Client: The target is bacterial adenylyl-sulfate kinase, with this sequence: MPNYFLASPKGWAVWFTGLPGSGKSKISKLVYDMLADEGITCKRIELDAIRKKYVNKPEYTDNERDFVYKKLVDLAAENVQNGINIIIDATAHKRLYRDNARKKIRRFVEVMIKCPISVCIERESKRNNGHIVSQMYLRALERKQKGSKFEDLGKVIGVDIPYEENPVAEIIIDNSKNTAQKNALAVKKALFRVCRNTAP

The starting nanobody is: QVQLVESGGGMVQPGGSLRLSCAASGFTFSDYDMSWVRRAPGKGPEWVSSIGDSGNIKLYADSVKGRFTISRDNAKNTLYLQMNSLKPEDTALYYCAKDNSDLFDDTYDWGQGTQVTVSS

In silico complex, binder last:
Amino acid sequence: MPNYFLASPKGWAVWFTGLPGSGKSKISKLVYDMLADEGITCKRIELDAIRKKYVNKPEYTDNERDFVYKKLVDLAAENVQNGINIIIDATAHKRLYRDNARKKIRRFVEVMIKCPISVCIERESKRNNGHIVSQMYLRALERKQKGSKFEDLGKVIGVDIPYEENPVAEIIIDNSKNTAQKNALAVKKALFRVCRNTAP
Amino acid sequence: QVQLVESGGGMVQPGGSLRLSCAASGFTFSDYDMSWVRRAPGKGPEWVSSIGDSGNIKLYADSVKGRFTISRDNAKNTLYLQMNSLKPEDTALYYCAKDNSDLFDDTYDWGQGTQVTVSS
């Protein structure tokens, strides 16, 4: 069968979504590298770069987040229309952000990286520079359970604000198991299989 | 010698449920991805669902998403397909498939299949 998704003359977009600390960024970067090794080039779009370009004084409000994700989706769609392959690596806790991309981009795949918060905390506590993420979750959980106050801690996705899963995402992987390398390979293989079963 | 034995098929009314099983032997089950493939009367093979060797990644065809759930028990060398909200168009011979594929070659070992018939 021809691989229409990954070898198409028109571009595609793959959105890696998951909680902070889920390992989504490591998985997406490994997949990016694996695709490059096979001669498949793509461009990564980061939410923070979009925010920096379009928002003079970031306040991280819900309205600003809606605006930034709309700009991100519009940029991804424009690149795909021009034959450029796109990897999006962003939590996008509202399913609507990801569904808007699905509606706008013909060749779109959502990859949901699942990892329980407890596993995220343990993994991040053992990483260089991971203490910020693990402490964010621990403080948010303490605040929620015991009423503790942390004036420098805003609302935390996955604790105070729900992360909206899409149970029919094209690829759903439990990243609490196996190595990052094995899981990235599994996601890449899944991307090829999803392509074979998608009509142009 | 690879052996895959499907079971659990049968006749059911629209909206009903069935659970398919596939008993695997003759290979190290936990080393391989597994798939369900179906063949409707007069049609070619249609991929339904796949599951990674450790069960942590699952894929579904658009036609079955939200209705079917693939699972595996590596201790029992068994693959499962839970089928809910069945429709007449789900009528097919359902095959368990061992995925020997690498990146460039799609190679499968197949079972005999189990018949699923959804009729009003």
């Amino acid at each position: 069968m021809p691989n229409y998704f990954l070898a198409s003359p028109k571009g595609w977009a793959v959105w890696f979504t998951g909680l902070p600390g889920s390992g989504k960024s490591k998985i997406s970067k490994l997949v990016y590298d694996m695709l490059a090794d096979e001669g498949i080039t793509c461009k990564r779009i980061e939410l923070d770069a979009i925010r920096k370009k379009y928002v003079n004084k970031p306040e991280y409000t819900d309205n600003e987040r809606d605006f930034v994700y709309k700009k991100l989706v519009d940029l991804a769609a424009e690149n795909v229309q021009n034959g450029i392959n796109i990897i999006i690596d962003a939590t996008a806790h509202k399913r609507l952000y990801r569904d808007n991309a699905r509606k706008k981009i013909r060749r779109f795949v959502e990859v949901m990286i699942k990892c329980p918060i407890s596993v995220c905390i343990e993994r991040e506590s053992k990483r260089n520079n991971g203490h910020i993420v693990s402490q964010m979750y621990l403080r948010a959980l303490e605040r929620k359970q015991k009423g503790s106050k942390f004036e420098d801690l805003g609302k935390v996705i996955g604790v105070d604000i729900p992360y909206e899963e899409n149970p029919v995402a094209e690829i759903i992987i439990d990243n609490s198991k196996n190595t990052a390398q094995k899981n990235a390979l599994a996601v890449k293989k899944a991307l090829f299989r999803v392509c074979r079963n998608t009509a142009p | 010698q690879v052996q895959l034995v499907e079971s659990g098929g049968g006749m059911v009314q629209p909206g009903g449920s069935l659970r398919l099983s596939c008993a695997a032997s003759g290979f190290t089950f936990s080393d391989y991805d597994m798939s369900w493939v179906r063949r409707a009367p007069g049609k070619g093979p249609e991929w339904v669902s796949s599951i990674g060797d450790s069960g942590n990644i699952k894929l579904y065809a658009d036609s079955v998403k939200g209705r079917f759930t693939i699972s595996r028990d590596n201790a029992k060398n068994t693959l499962y397909l839970q089928m809910n909200s069945l429709k007449p168009e789900d009528t097919a011979l359902y095959y368990c498939a061992k995925d020997n594929s690498d990146l460039f070659d799609d190679t499968y070992d197949w079972g005999q299949g189990t018949q699923v018939t959804v009729s009003s």

Consultant: Every structure and outcome here is a prediction, with no binding measurements behind it.

Client: Numbering sequentially along each chain, the first trial changes binder Asn56 to Gln, Leu59 to Trp and Leu103 to Lys. What happens?

Consultant: It scores far below the start. Originally, Asn56 hydrogen-bonds to target Asp174 and Asn183, Leu59 rests against target Ile171, Ala190 and Arg193, and Leu103 meets target Glu38 and Phe192. The variant cannot be placed reliably, and no single substitution can be blamed.

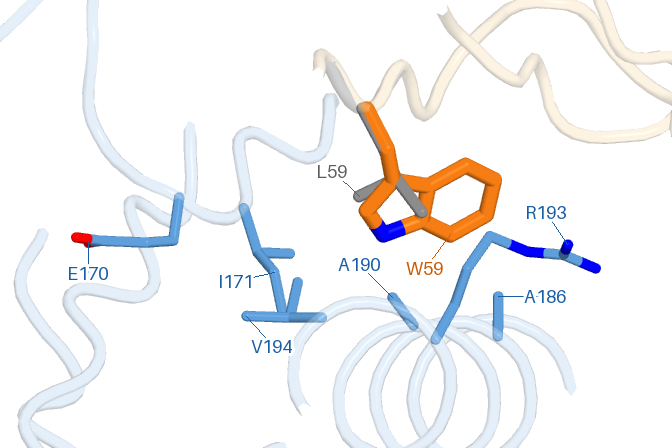
Leu59 to Trp, overlaid on the earlier pose near target Ile171, Ala190 and Arg193, with the old side chain gray, the new orange and the target blue. Throughout, dashed lines are the polar contacts of just the one model drawn; the text follows the consensus of the predictions, so the two can differ.

Client: What about binder Asn56 to Val alone?

Consultant: That also scores far below the start, with no dependable binding position. In CDR2, Asn56 pairs backbone to backbone with target Asp174, while its side chain bonds to that backbone and to target Asn183. Valine's branched, nonpolar side chain cannot make those bonds, which probably matters.

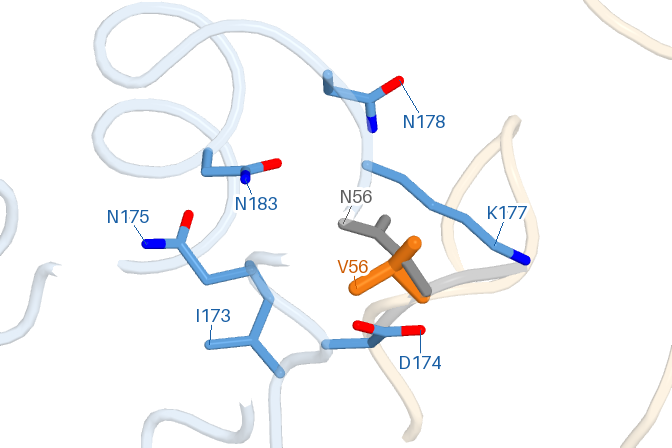
Asn56 to Val, overlaid on the earlier pose near target Asp174 and Asn183.

Client: And binder Asp33 to Tyr, in CDR1?

Consultant: The variant scores far below the start. Aspartate forms a salt bridge with target Lys189, which neutral tyrosine cannot keep. The new complex is too uncertain to show whether charge, bulk or the hydroxyl is responsible.

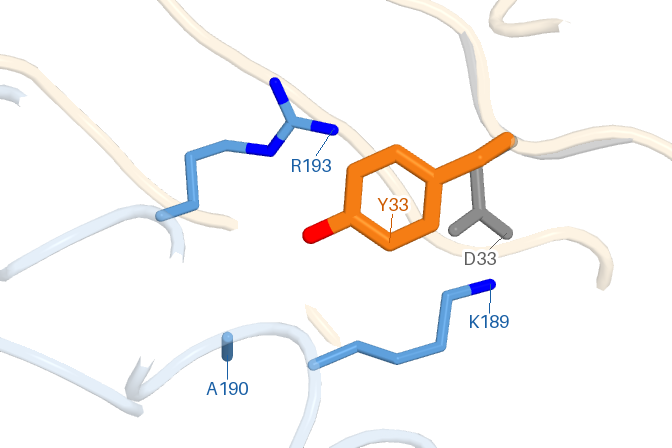
Asp33 to Tyr, overlaid on the earlier pose near target Lys189.

Client: How does binder Leu59 to Val fare?

Consultant: It scores above the start and becomes the running best. Leucine presses against target Ile171, Ala190 and Arg193, whereas valine only grazes target Glu170, Ala190 and Val194. Binder Lys65 gains a salt bridge to target Glu170, though some like charges also draw close. A smaller side chain may let CDR2 settle more comfortably.

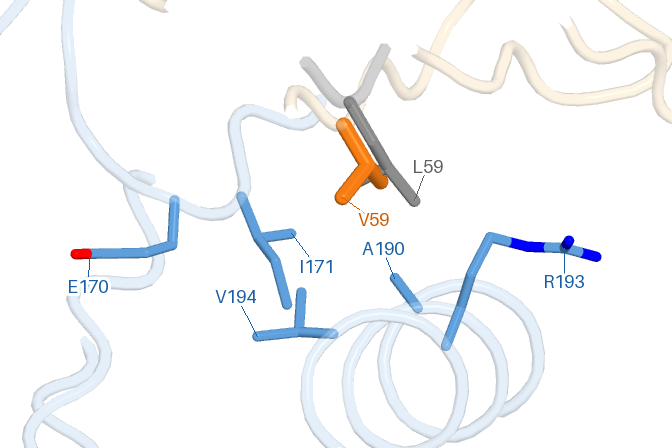
Leu59 to Val beside target Ile171, Ala190 and Val194.

Client: Keeping Val59, what comes of binder Asp33 to Phe, Ser101 to Phe and Asp105 to Ile?

Consultant: Together they score above the running best, and all are carried forward. Phe33 trades the salt bridge for packing against target Ala186 and Lys189. In CDR3, Phe101 lies against target Lys189 and Phe192, where serine only brushed the lysine. Ile105 skims target Met1 and Arg196, where aspartate had no lasting contact.

Lysine's long hydrocarbon stem can support a ring, so added nonpolar contact may outweigh the losses, which include binder Asp53's salt bridge to target Lys182. The credit belongs to the group.

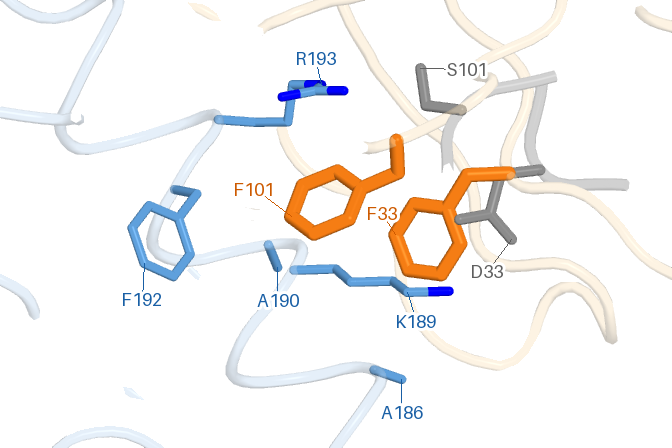
Asp33 to Phe and Ser101 to Phe beside target Ala186, Lys189 and Phe192.

Client: What does binder Phe101 to Glu do?

Consultant: It scores far below the running best. Glutamate keeps contact with target Lys189 and adds a salt bridge to it, but leaves target Phe192. Binder Trp47 also loses its packing against target Arg193. The new charge pair apparently fails to repay those losses.

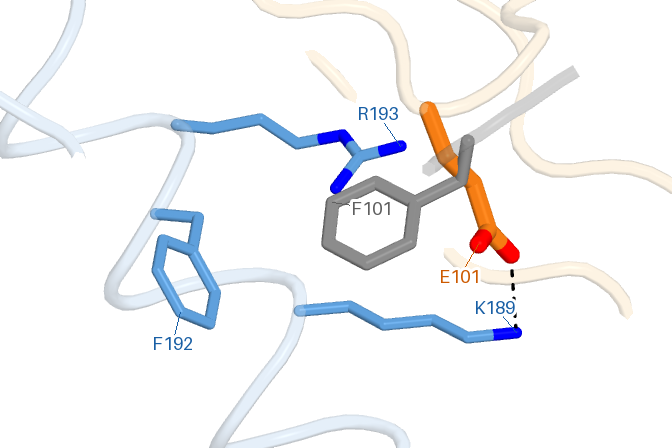
Phe101 to Glu beside target Lys189 and Phe192.

Client: And binder Phe33 to His?

Consultant: This scores far below the running best too. Phenylalanine sits against target Ala186 and Lys189, which the smaller, more polar histidine hardly reaches. Binder Ile57 and Phe101 also lose some packing, suggesting that Phe33 helps seat its neighbours.

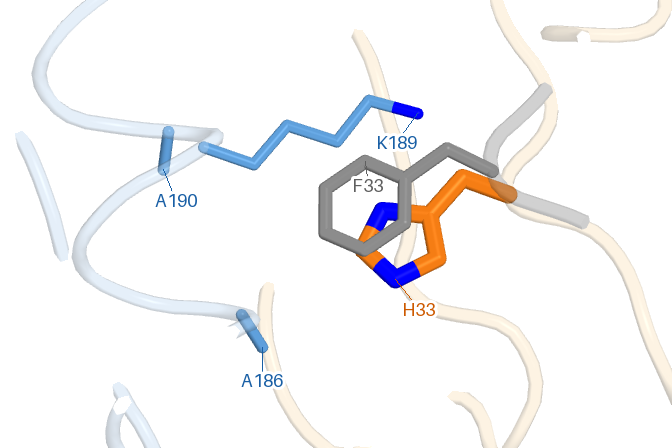
Phe33 to His beside target Ala186 and Lys189.

Client: What if the binder takes Val59 to Leu?

Consultant: The reversal scores below the running best. In this design valine rests on target Ile171 and Val194, and leucine adds target Ala190 and Arg193. Touching more residues brings no benefit, and the contacts alone do not explain why.

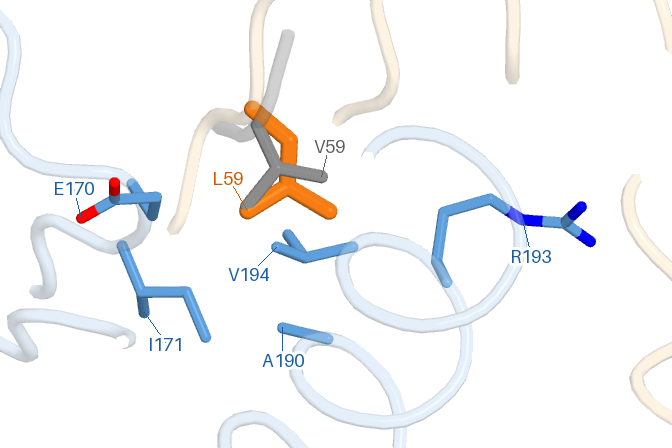
Val59 to Leu beside target Ile171, Arg193 and Val194.

Client: How about binder Asn56 to Glu?

Consultant: It scores below the running best. Glutamate retains the packing against target Ile173 and the backbone pairing with target Asp174, but the side-chain bonds to target Asp174 and Asn183 disappear. Asparagine's amide can donate hydrogen bonds and a carboxylate cannot, a likely reason for the drop.

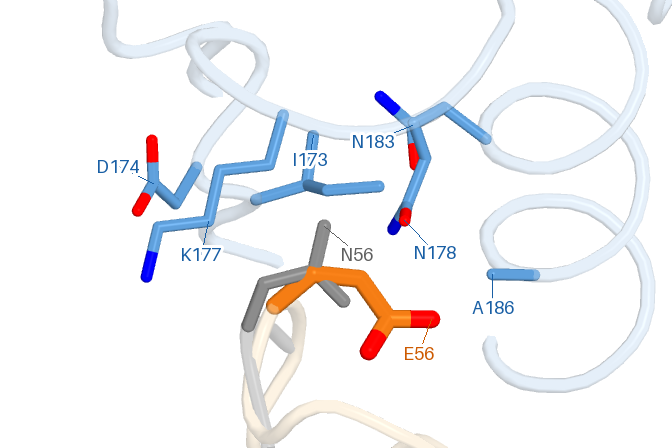
Asn56 to Glu beside target Ile173, Asp174 and Asn183.

Client: What follows from binder Lys58 to Gly?

Consultant: The design scores above the running best and takes its place. Lysine only brushes target Glu170 and Ile172, and glycine only the latter. Elsewhere, binder Ser54 gains a hydrogen bond to target Lys182, while binder Tyr108 loses one to target Arg193. Glycine's flexibility may let CDR2 adjust, but its own contacts offer no explanation.

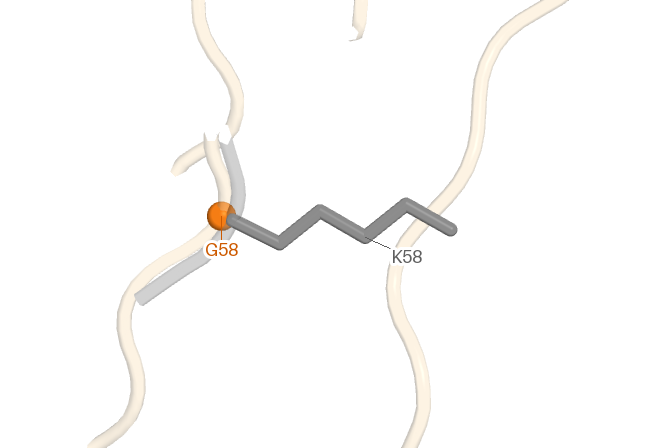
Lys58 to Gly, with no target residue near enough to draw.

Client: With Gly58 in place, how does binder Val59 to Leu fare?

Consultant: Again it scores below the running best. Leucine once more adds target Ala190 and Arg193 to valine's contacts with target Ile171 and Val194. The preference for valine thus holds across backgrounds, perhaps because its compact shape fits better.

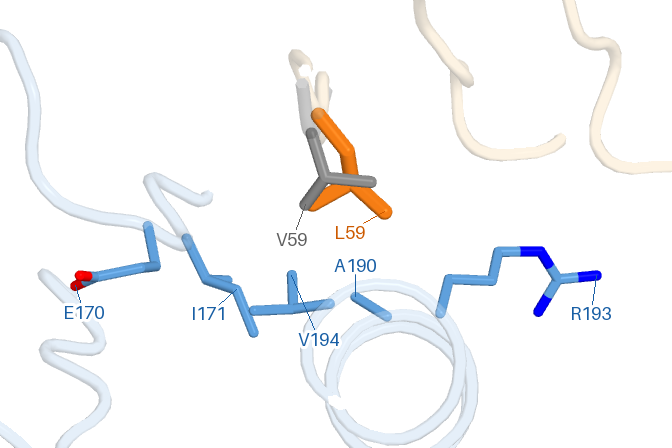
Val59 to Leu beside target Ile171, Ala190 and Val194.

Client: What about binder Asp99 to Ser, Asp106 to Glu and Tyr108 to Met?

Consultant: This CDR3 combination scores below the running best. Ser99 gives up a salt bridge to target Arg193. Glu106 still pairs with that arginine but loses target Arg196, and Met108, like tyrosine, makes only glancing contact. Binder Leu103 also leaves target Glu38 and Phe192. Reduced charge pairing is a plausible cause, though no substitution is isolated.

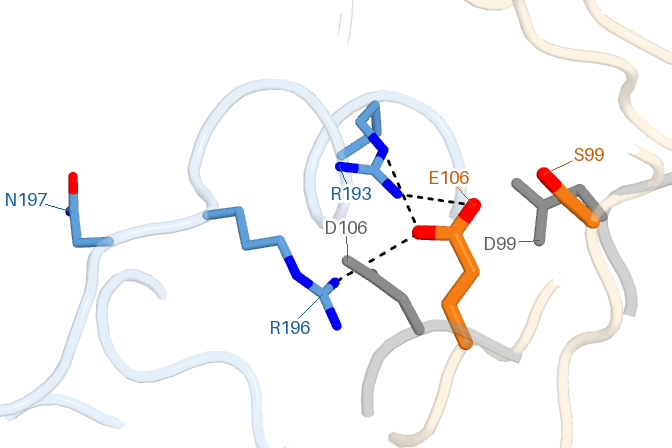
Asp106 to Glu and Asp99 to Ser beside target Arg193 and Arg196.

Client: And binder Phe33 to His, Ile57 to Asn and Asp106 to Leu?

Consultant: The trial scores far below the running best, and no trustworthy complex emerges. It puts polar groups where Phe33 and Ile57 cover the surface around target Ala186, and removes the charge pairing with target Arg193 and Arg196. His33 is already harmful alone, but the other shares cannot be separated here.

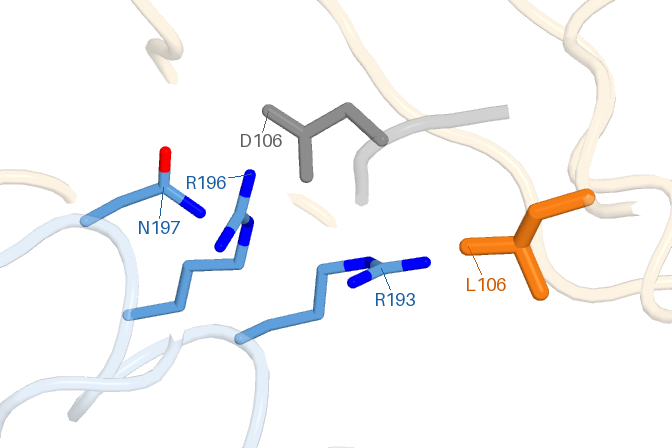
Asp106 to Leu, overlaid on the earlier pose near target Arg193 and Arg196.

Client: How does binder Phe101 to Val do?

Consultant: Valine scores below the running best. The ring spans target Lys189, Phe192 and Arg193, while valine reaches only the arginine. Being nonpolar seems insufficient at this position without the reach.

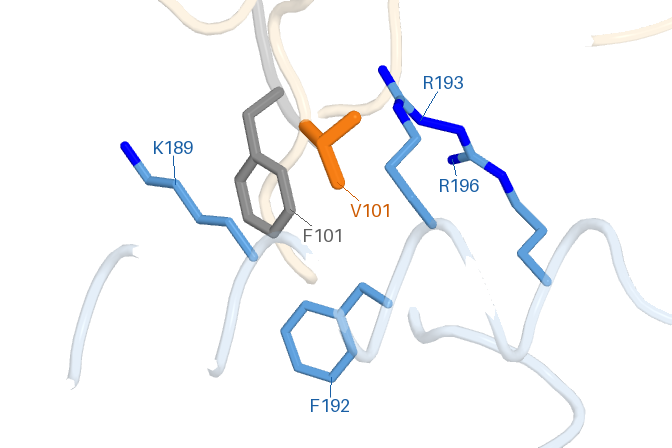
Phe101 to Val beside target Lys189, Phe192 and Arg193.

Client: What happens with binder Asp53 to Trp, in CDR2?

Consultant: It scores far below the running best. Aspartate hardly meets target Lys182, whereas tryptophan lies across target Lys182, Leu185 and Ala186. However, binder Ser54 loses its bond to that lysine, and binder Asn56 its packing against target Ile173. The bulky ring may gain its contacts by displacing the rest of the loop.

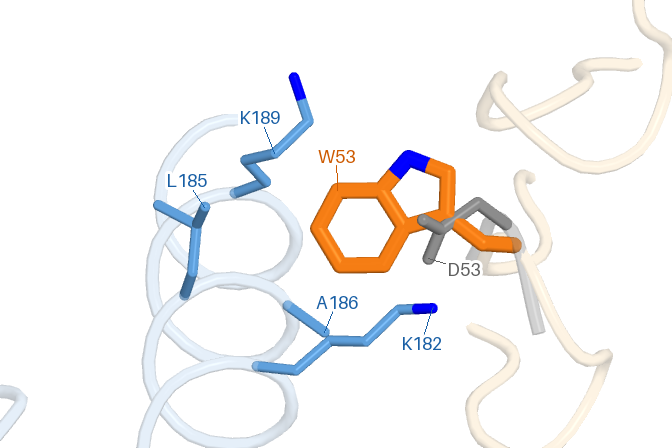
Asp53 to Trp beside target Lys182, Leu185 and Ala186.

Client: And binder Phe101 to Asp?

Consultant: It scores about level with the running best, which keeps Phe101. Aspartate loses target Phe192 but stays against target Lys189 and forms a salt bridge with target Arg193, as binder Asp106 loses its own. Charge pairing may therefore replace ring packing when the geometry suits. The longer glutamate, in an earlier background, pairs with the lysine instead and fares much worse.

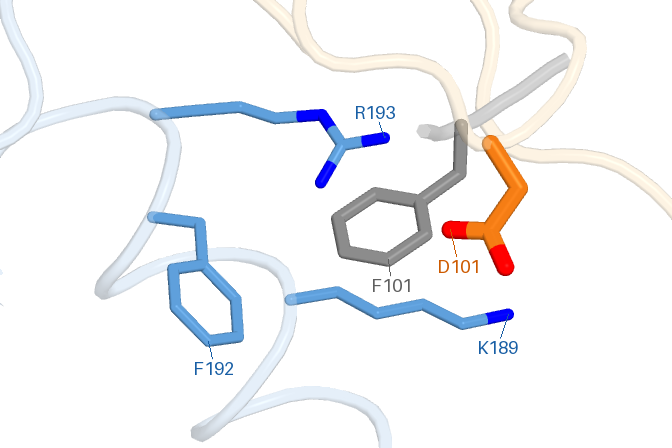
Phe101 to Asp beside target Lys189, Phe192 and Arg193.

Client: What does binder Ile57 to Asn do by itself?

Consultant: That scores far below the running best, leaving the binder without a reliable placement. Isoleucine fills a nonpolar patch between a target strand and helix, formed by Ile171, Ile173, Ala186, Val187 and Ala190. An amide buried there would probably shed water without finding hydrogen-bond partners.

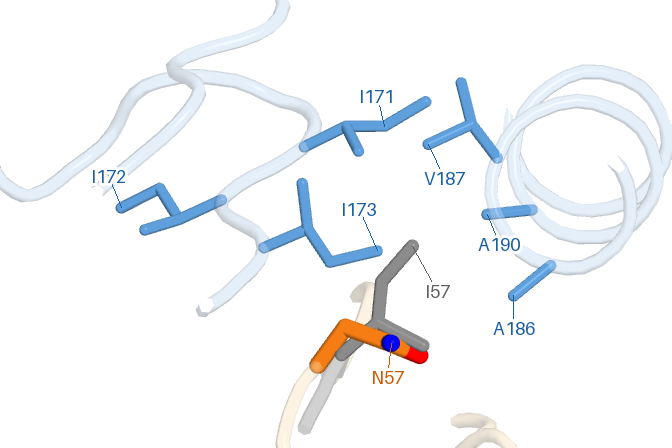
Ile57 to Asn, overlaid on the earlier pose near target Ile171, Ile173 and Val187.

Client: What about binder Asn56 to Ala, Gly58 to Met and Val59 to His?

Consultant: The set scores far below the running best, and its binding geometry is unresolved. Alanine removes the amide that bonds to target Asp174 and Asn183, methionine restricts the backbone more than glycine, and histidine brings a polar ring to the site facing target Ile171 and Val194. Any of these could contribute.

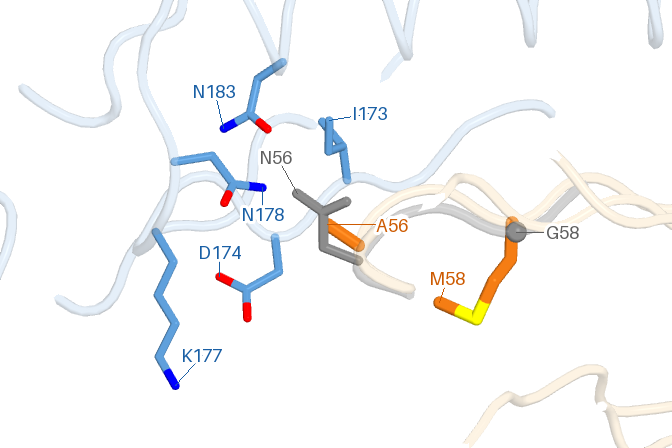
Asn56 to Ala and Gly58 to Met, overlaid on the earlier pose near target Asp174 and Asn183.

Client: Which design is best overall?

Consultant: The one carrying Asp33 to Phe, Lys58 to Gly, Leu59 to Val, Ser101 to Phe and Asp105 to Ile. It scores far above the start, with a confidently predicted interface. Its sequence is: QVQLVESGGGMVQPGGSLRLSCAASGFTFSDYFMSWVRRAPGKGPEWVSSIGDSGNIGVYADSVKGRFTISRDNAKNTLYLQMNSLKPEDTALYYCAKDNFDLFIDTYDWGQGTQVTVSS

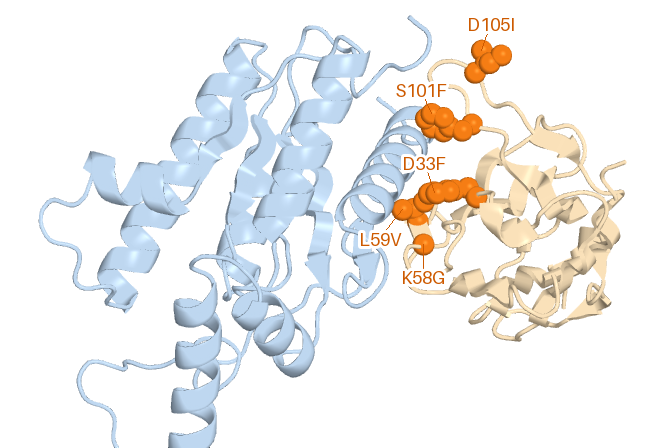
The whole final complex, with the target pale blue, the binder pale orange and the side chains that differ from the start as orange spheres.

Client: So what does this target want from a binder?

Consultant: In CDR2, the predictions favor Asn56 hydrogen-bonding to target Asp174 and Asn183, nonpolar Ile57 between strand and helix, and compact Val59 against target Ile171 and Val194. Glycine is preferred to lysine at binder position 58.

Along the helix, they favor binder Phe33 against target Ala186 and Lys189, and binder Phe101 across target Lys189, Phe192 and Arg193, although aspartate does about as well at 101. The best design also keeps acidic Asp99 and Asp106 paired with the target's arginines, Leu103 against target Glu38 and Phe192, and framework Trp47 against target Arg193 and Asn197.

In the binder, the predictions argue against losing the asparagine at 56, making 57 polar or enlarging 59. They also disfavor tryptophan at 53, histidine or tyrosine at 33, and glutamate or valine at 101. Extra contact alone is a poor guide, so judge each substitution by what its neighbours keep as well.